The target is a tryptophan-rich protein of the TIGR02450 family from Gammaproteobacteria; the sequence shown may be one domain of a longer protein. Target sequence: MNRVHPKSLYGSKWTKVEVEGREKHFMVIDVEYDDNQKVVYCLIQAVINHRMFELDWRELKDSSRWIMGWK

What does its binding site offer? Most of it is strand: K13, H25, I29, D30, E32, V40, Y41, L43, Q45 and the run from H50 to E54. Loops add R22, V47, I48, N49 and W70. So a binder meets acidic residues (D30, E32, E54), greasy and aromatic ones (I29, Y41, L43, M52, F53, W70), and a loop edge around V47 to H50.

The binder is a 92-residue miniprotein. Helix 1, a loop, helix 2 and the long helix 3 all supply contacts. Starting binder sequence: DVDLDKMSLRELIRAYFYYRKNSRKYYRRLRRALGPEADNEEALRPEYIEKEKDGELGRKKLFYYNKYLYYSIMMFRAARRIRLKLRAMLSQ

This is the structural model for those sequences.
């Protein structure tokens, strides 16, 4: 499991383990929190084509799918 | 600064389509400005675009990227608020 901290989520860099459609490297470009400092929205961007999509931030904890950093 | 939390559902829908239109506009301008570099992953990174700020074309690329980023983020933020308002209305 990746150690993902909500406070460090914005601007974090990621590598997808199984590359799909040439989308290998990603960056978290927007995050919103509720009043209890819980992440309620996470927007991630593929570096190669700037494609953006919402992601449940807890998916980044799965080290079989995501590697922390641009590797 | 725009406060999406103060908008009605109708205002949010209008804002969403405004942001989407501009997001698409600046994405096309960015891709055109990149030209042959459009398929180069390193050339598309924000850090690379910022490193080219010393030329007018580099400044133009950065301007388009920042506009695309802003309008896209606002589009997604508006979409989230639309979903929340619809959920709240339907639960009543």
């Amino acid at each position: 499991m990746n150690r993902v901290h909500p406070k460090s989520l914005y601007g974090s860099k990621w590598t997808k383990v199984e590359v799909e459609g040439r989308e290998k490297h990603f960056m978290v470009i927007d995050v919103e929190y509720d009043d209890n400092q819980k992440v309620v929205y996470c927007l991630i961007q593929a570096v190669i084509n700037h494609r953006m999509f919402e992601l449940d931030w807890r998916e980044l904890k799965d080290s079989s799918r995501w590697i922390m950093g641009w590797k | 600064d725009v406060d999406l939390d103060k908008m009605s559902l109708r205002e949010l829908i209008r804002a969403y389509f405004y942001y989407r239109k501009n997001s698409r506009k600046y994405y096309r301008r960015l891709r055109r400005a990149l030209g042959p570099e459009a398929d180069n992953e390193e050339a598309l990174r924000p850090e690379y675009i910022e490193k080219e700020k010393d030329g007018e074309l580099g400044r133009k690329k950065l301007f388009y990227y920042n506009k695309y980023l802003y309008y896209s983020i606002m589009m997604f933020r508006a979409a989230r608020r639309i979903r929340l308002k619809l959920r709240a209305m339907l639960s009543q």

Every structure here is a computed model, and whether a change helps or hurts binding is likewise a computed prediction that no experiment has checked.

Problem: With respect to the target, is the starting design predicted to improve with the mutations R31L (helix 1), L44Y (loop) and E47I (helix 2)?

Solution: No, the two are predicted to be roughly equal, so the start remains the best design so far. R31 only grazes the target's I48 and N49, and L31 loses even that. L44 touches I48 and H50 and makes a backbone hydrogen bond to H50; Y44 keeps only the H50 contact. E47 rests on W70, while I47 reaches nothing. Binder residues Y27 and I73 gain contacts with H50 and I29, which perhaps offsets the losses.

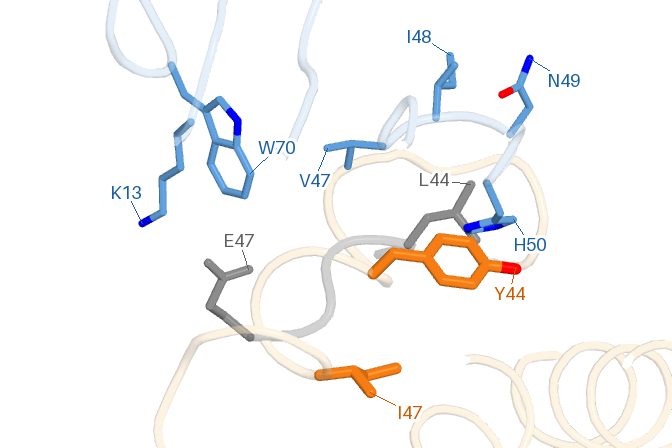
Close-up of L44Y and E47I, with the old side chains gray, the new ones orange, and target residues K13, V47, I48, N49, H50 and W70 blue. The close-ups each come from a single predicted structure, whose polar contacts are dashed; the text follows the consensus of the predictions, so the two can differ.

Problem: Could R45K, a single mutation in the binder's loop, boost binding to the target?

Solution: No, predicted binding stays level, and the start is kept. R45 hydrogen-bonds to H25 and lies against V47. K45 gives up both and touches W70 instead, while the neighboring E41 picks up V47. Lysine keeps the positive charge, which may be part of why the swap costs so little.

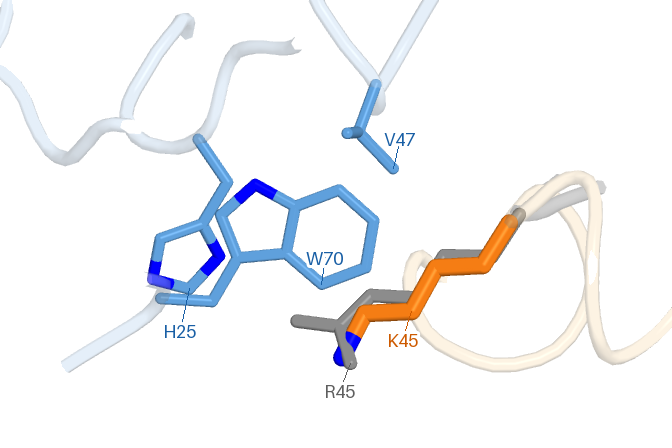
Close-up of R45K, with target residues H25, V47 and W70.

Problem: Suppose the best design so far acquires R81F, on helix 3. Which way does binding move?

Solution: Downward, and by a large margin, according to the prediction; the mutation is dropped. R81 forms a salt bridge with the target's E32. F81 barely meets that residue, and the binder's R77 loses its packing against E32 too. The likely reason is charge: phenylalanine is uncharged and cannot replace a salt bridge to an acid.

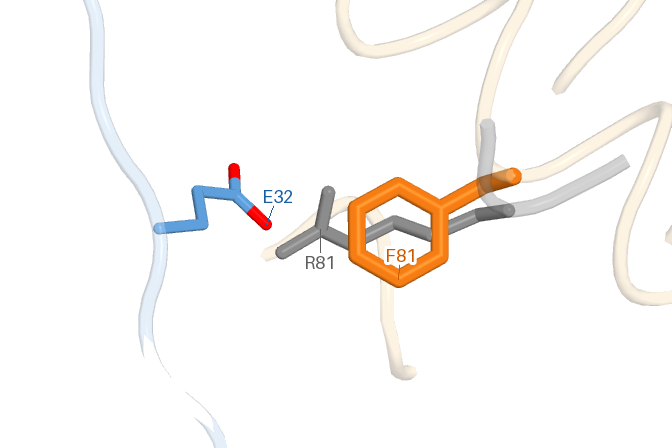
Close-up of R81F, with target residue E32.

Problem: Evaluate the effect of Y27L, on helix 1, on affinity for the target.

Solution: No discernible effect is predicted, and the start stays in place. Y27's side chain hydrogen-bonds to the backbone of N49, and L27 has no lasting contact. R77 also loses its contacts with E32 in this model, yet the ranking hardly moves. The contacts alone don't explain that, though the Y27 hydrogen bond appears to be worth little.

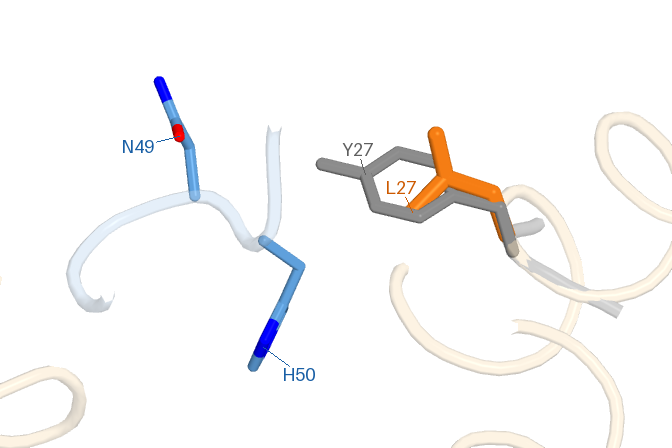
Close-up of Y27L, with target residues N49 and H50.

Problem: Is the design predicted to improve with R45F in the loop plus F76G and R83Y on helix 3?

Solution: No, it is predicted to be far worse, and the trio is not carried forward. F45 touches H25 and W70 in place of R45's contacts with H25 and V47. F76 sits among Y41, L43, M52 and F53; G76 barely reaches Y41. R83 has a salt bridge with E54, and Y83 has nothing. Glycine has no side chain to fill a greasy pocket, so F76G is a plausible contributor, but the three mutations are not separated.

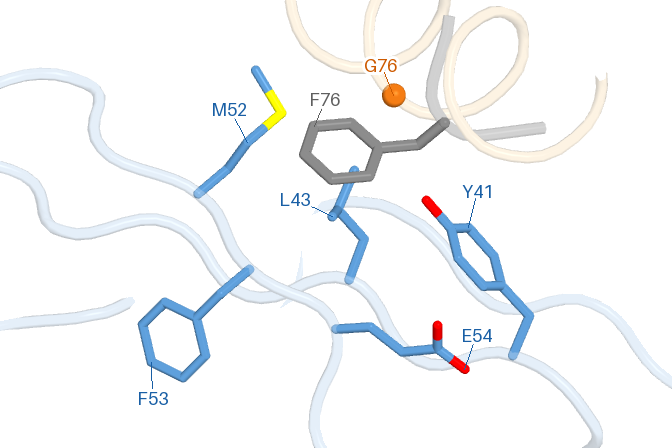
Close-up of F76G, with target residues Y41, L43, M52, F53 and E54.

Problem: Could E41D in the loop, with Y65F and I73T on helix 3, strengthen binding?

Solution: No, the combination is predicted to weaken it, plainly though not drastically, so the start is still the best design so far. E41 leans on I48, whereas D41 forms a salt bridge with the target's R22. F65 keeps Y65's contact with H50 but loses the hydrogen bond to Q45, as expected when the hydroxyl goes. T73 still touches D30. That lost hydrogen bond may matter, but no single mutation can be blamed.

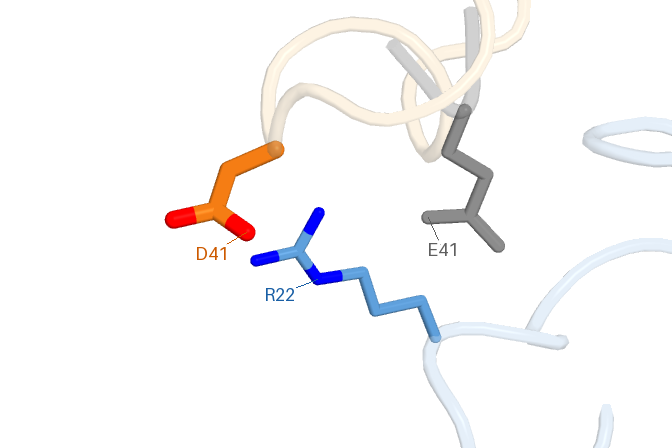
Close-up of E41D, with the old binder laid onto the new pose and target residue R22.

Problem: Give the best design so far three loop mutations, E41A, L44M and R45K. Where does binding go?

Solution: Probably nowhere; it is predicted to stay flat, and the start is retained. A41 still touches I48. M44 keeps H50 but loses I48 and the backbone hydrogen bond. K45 holds V47, adds W70 and loses the hydrogen bond to H25. On helix 3, R77 gains Y41. Much of the loop's contact survives, which fits a level result.

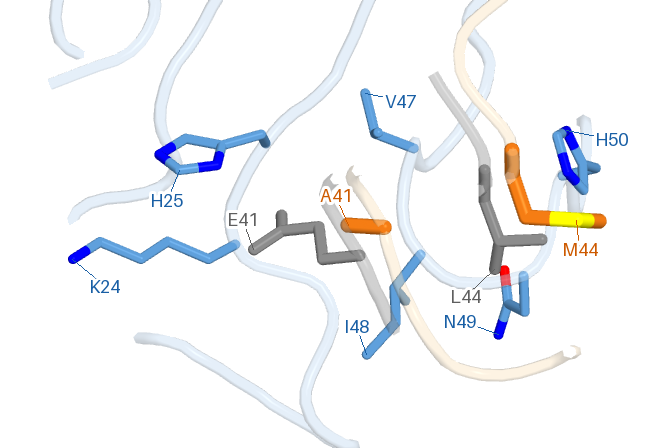
Close-up of L44M and E41A, with target residues K24, H25, V47, I48, N49 and H50.

Problem: What does R77F, alone on helix 3, do to affinity?

Solution: It is predicted to lower it severely, and R77 stays. R77 makes salt bridges with both D30 and E32. F77 has no steady contact, and the whole binder settles differently on the target. An uncharged ring cannot pair with two acids, which probably explains much of the fall.

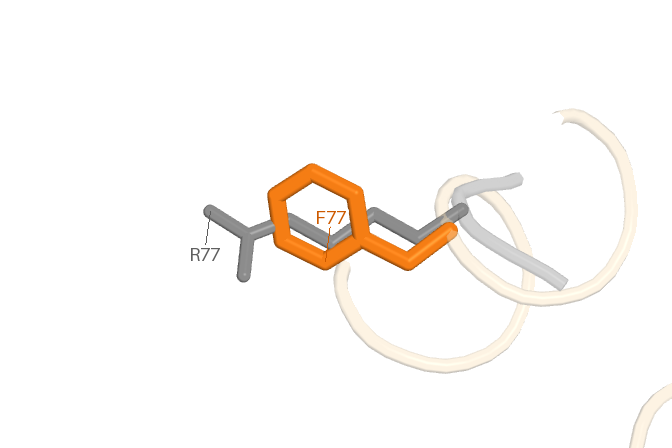
Close-up of R77F, with the old binder laid onto the new pose; no target residue is close enough to be drawn.

Problem: Is an improvement predicted from L30I on helix 1, E41Y in the loop and R80E on helix 3?

Solution: No, a large step backward is predicted, and the start is kept. Before the change, L30 just reaches H50, E41 leans on I48, and R80 pairs with E32 while touching Y41. Afterward the model is too uncertain for any contact to be trusted. R80E places a negative charge where a positive one faces E32, so repulsion is a reasonable suspicion, but the other two mutations can't be cleared.

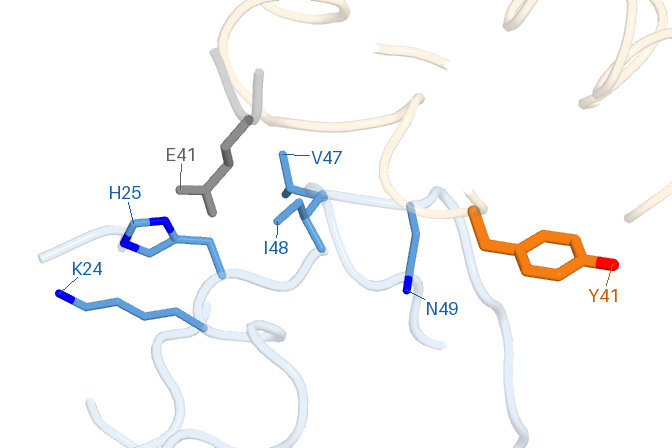
Close-up of E41Y, with the variant laid onto the earlier design's pose and target residues K24, H25, V47, I48 and N49.

Problem: Could E47D on helix 2, with Y65F and R77Q on helix 3, boost binding?

Solution: No, the prediction is a large loss, so all three are set aside. D47 no longer reaches W70. F65 stays against H50 without the hydrogen bond to Q45. Q77 keeps a hydrogen bond to D30 but has no salt bridge to D30 or E32. Glutamine is polar yet uncharged, so it can replace only part of what arginine does; still, the loss belongs to the trio.

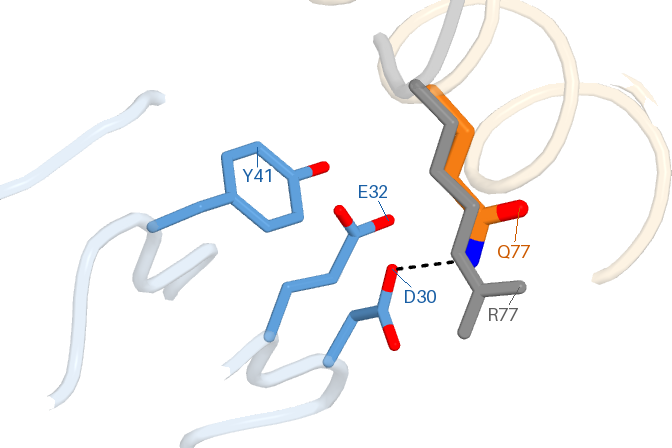
Close-up of R77Q, with target residues D30, E32 and Y41.

Problem: In a hypothetical where the best design so far acquires only L44V, in the loop, which direction does binding take?

Solution: Upward, most likely: a plain improvement is predicted, and L44V becomes part of the best design so far. V44 keeps everything L44 has, namely I48, H50 and the backbone hydrogen bond to H50. Around it, D39 gains a salt bridge with R22, E41 touches V47, and F76 reaches E54. The smaller side chain may let the loop settle better, though that is an inference.

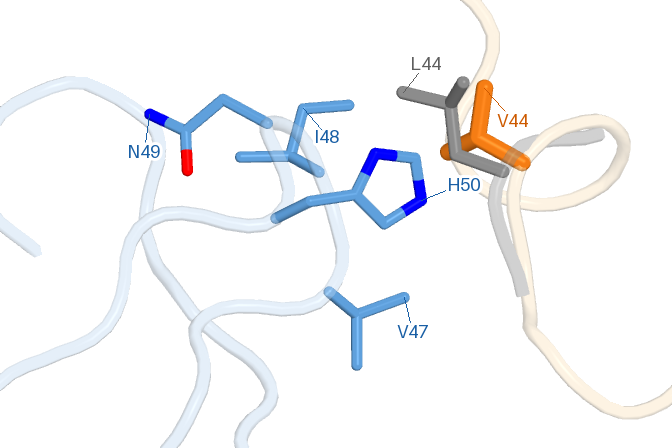
Close-up of L44V, with target residues V47, I48, N49 and H50.

Problem: Onto that design go Y27L (helix 1), A43K and G55S (both in loops). What is their effect on affinity?

Solution: Affinity is predicted to increase, again plainly, and all three are carried forward. The contacts don't say why. L27 only grazes N49 and H50 where Y27 has its hydrogen bond to the N49 backbone, and positions 43 and 55 have no steady target contact before or after. Y27L alone is predicted neutral in the starting design, but that doesn't settle which mutation helps here.

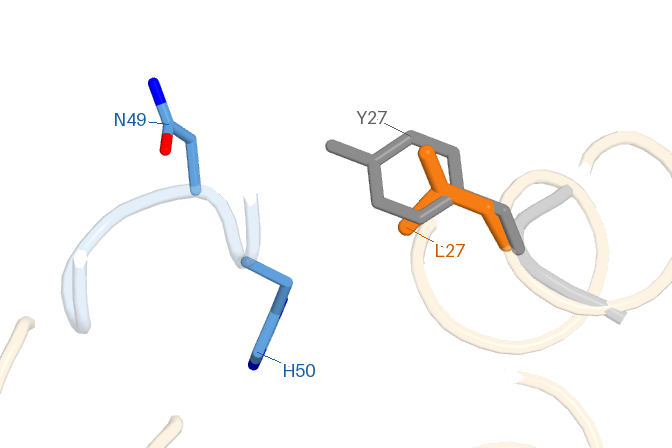
Close-up of Y27L, with target residues N49 and H50.

Problem: Is the new best design predicted to gain from R45K in the loop with K61R and S72G on helix 3?

Solution: No, the two come out roughly equal, and nothing changes hands. K45 makes the same contacts with V47 and W70 as R45 does here. Position 61 doesn't touch the target. G72 barely meets M52, which S72 rests on, and R77 loses its contacts with E32. That last loss would suggest a decline, so the level result is not fully explained.

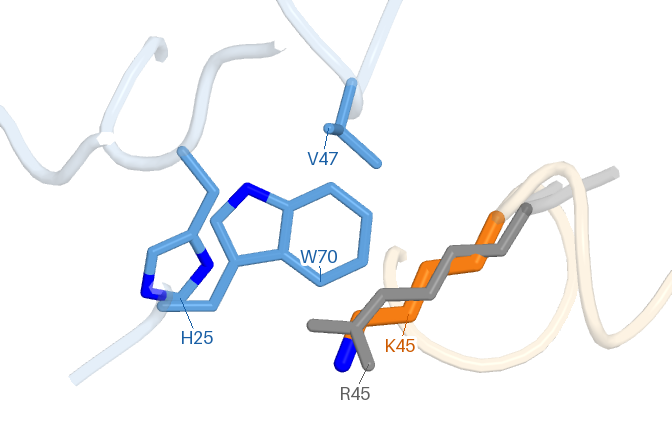
Close-up of R45K, with target residues H25, V47 and W70.

Problem: Could S23A on helix 1, R45K in the loop and M89I on helix 3 raise binding together?

Solution: No, it is predicted to stay level, and the best design so far stands. K45 again matches R45 against V47 and W70, and positions 23 and 89 have no steady contact with the target either way. With the interface nearly untouched, a flat result is no surprise.

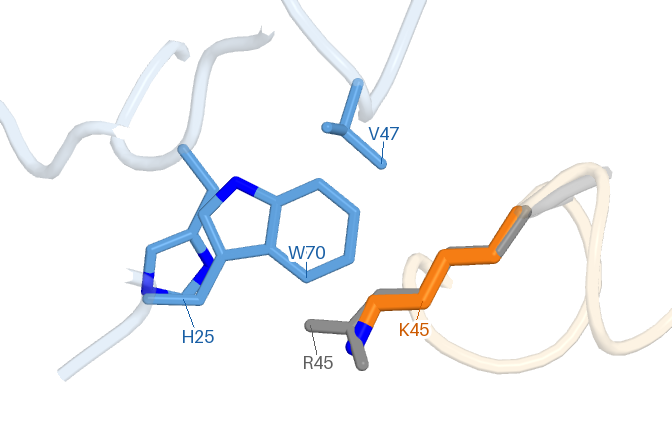
Close-up of R45K, with target residues H25, V47 and W70.

Problem: And if M89I is made alone, near the end of helix 3, which way does binding move?

Solution: Probably neither way; the prediction is flat, and M89 remains. Neither side chain has a steady target contact, so swapping one greasy residue for another here gives the target little to notice.

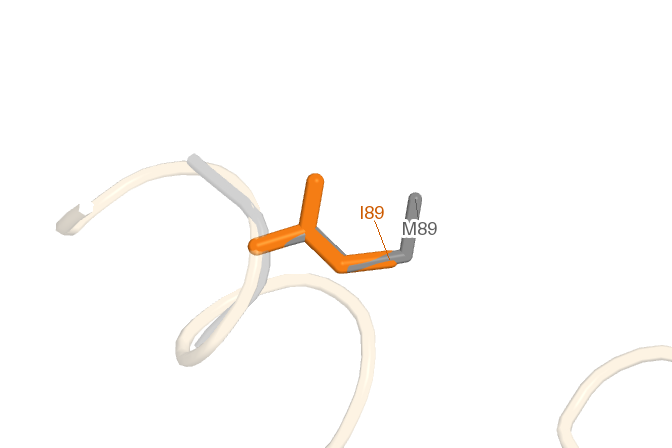
Close-up of M89I; no target residue is close enough to be drawn.

Problem: Evaluate L27Y on helix 1, which restores the original tyrosine, together with Y68I and R77M on helix 3.

Solution: Affinity is predicted to drop sharply, and the trio is rejected. Y27 only grazes N49. I68 barely touches M52, losing Y68's contact with H50 and its hydrogen bond to the H50 backbone. M77 only brushes D30 and E32, without salt bridges. V44 also loses H50, and F76 loses Y41. Methionine has no charge to offer the acids, a likely part of the loss, but the shares can't be divided.

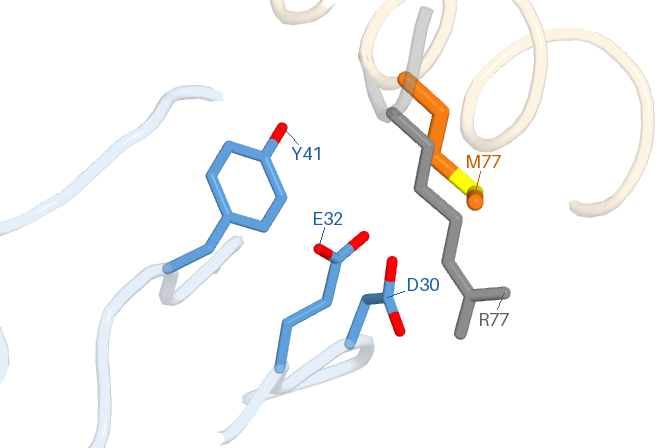
Close-up of R77M, with target residues D30, E32 and Y41.

Problem: With respect to the target, do R45V in the loop and F76Y and R81N on helix 3 make a better design?

Solution: No, a much worse one is predicted, so the best design so far is unchanged. V45 still touches V47 and W70. Y76 keeps L43 and M52 and gains a hydrogen bond to the M52 backbone, but loses Y41, F53 and E54. N81 has no steady contact where R81 pairs with E32. Losing that charge is a likely contributor, though the mutations come as a set.

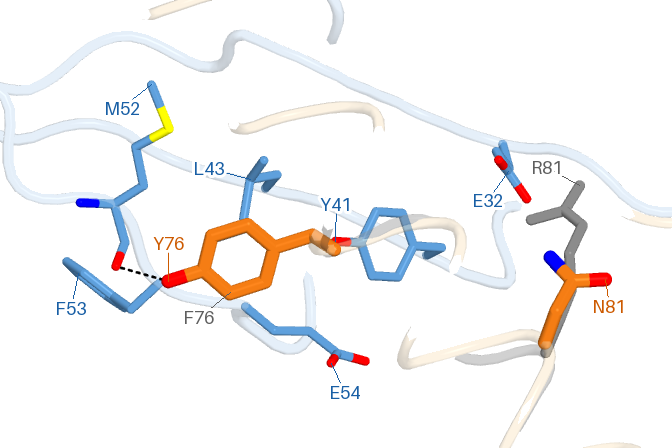
Close-up of F76Y and R81N, with target residues E32, Y41, L43, M52, F53 and E54.

The overall best is therefore the starting design with Y27L, A43K, L44V and G55S, predicted to be far better than the start. Final binder sequence: DVDLDKMSLRELIRAYFYYRKNSRKYLRRLRRALGPEADNEEKVRPEYIEKEKDSELGRKKLFYYNKYLYYSIMMFRAARRIRLKLRAMLSQ

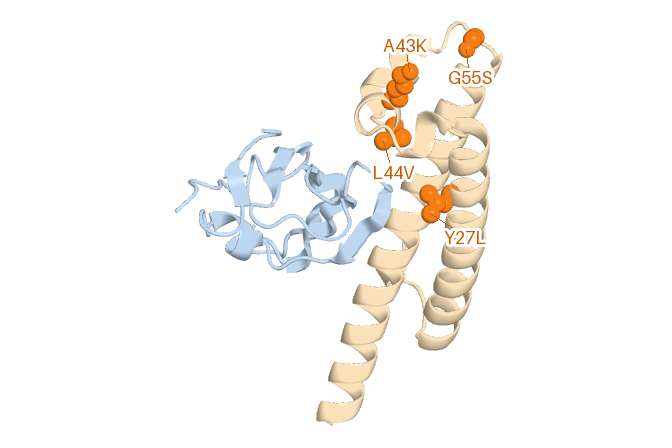
The whole final complex, with the target pale blue, the binder pale orange, and the side chains that differ from the start shown as orange spheres.

What, then, does this target want from a binder? Above all, the predictions favor positive charge on helix 3 facing D30 and E32. R77 and R81 are the clearest cases: phenylalanine alone at either is predicted to be very costly, and the other replacements tried there fall in sets that also do badly. R80 and R83, which pair with E32 and E54, are probably worth keeping, but their mutations are tested only in company.

Next, the predictions favor a large aromatic residue at F76, against Y41, L43, M52 and F53, and tyrosines at Y65 and Y68, near H50. The evidence is softer here, since every change at these positions comes with others.

In the loop, a compact greasy residue suits position 44: valine alone is predicted to help, while tyrosine and methionine appear only in level sets. Position 45 accepts arginine or lysine equally well. Position 27 tolerates leucine, and M89I makes no predicted difference.

What is best avoided? Uncharged side chains at R77 or R81 and, more tentatively, a negative charge at R80 or a missing side chain at F76. And one caution: contacts are a guide, not a verdict, because some designs lose them without a predicted penalty, and one improves without a visible reason.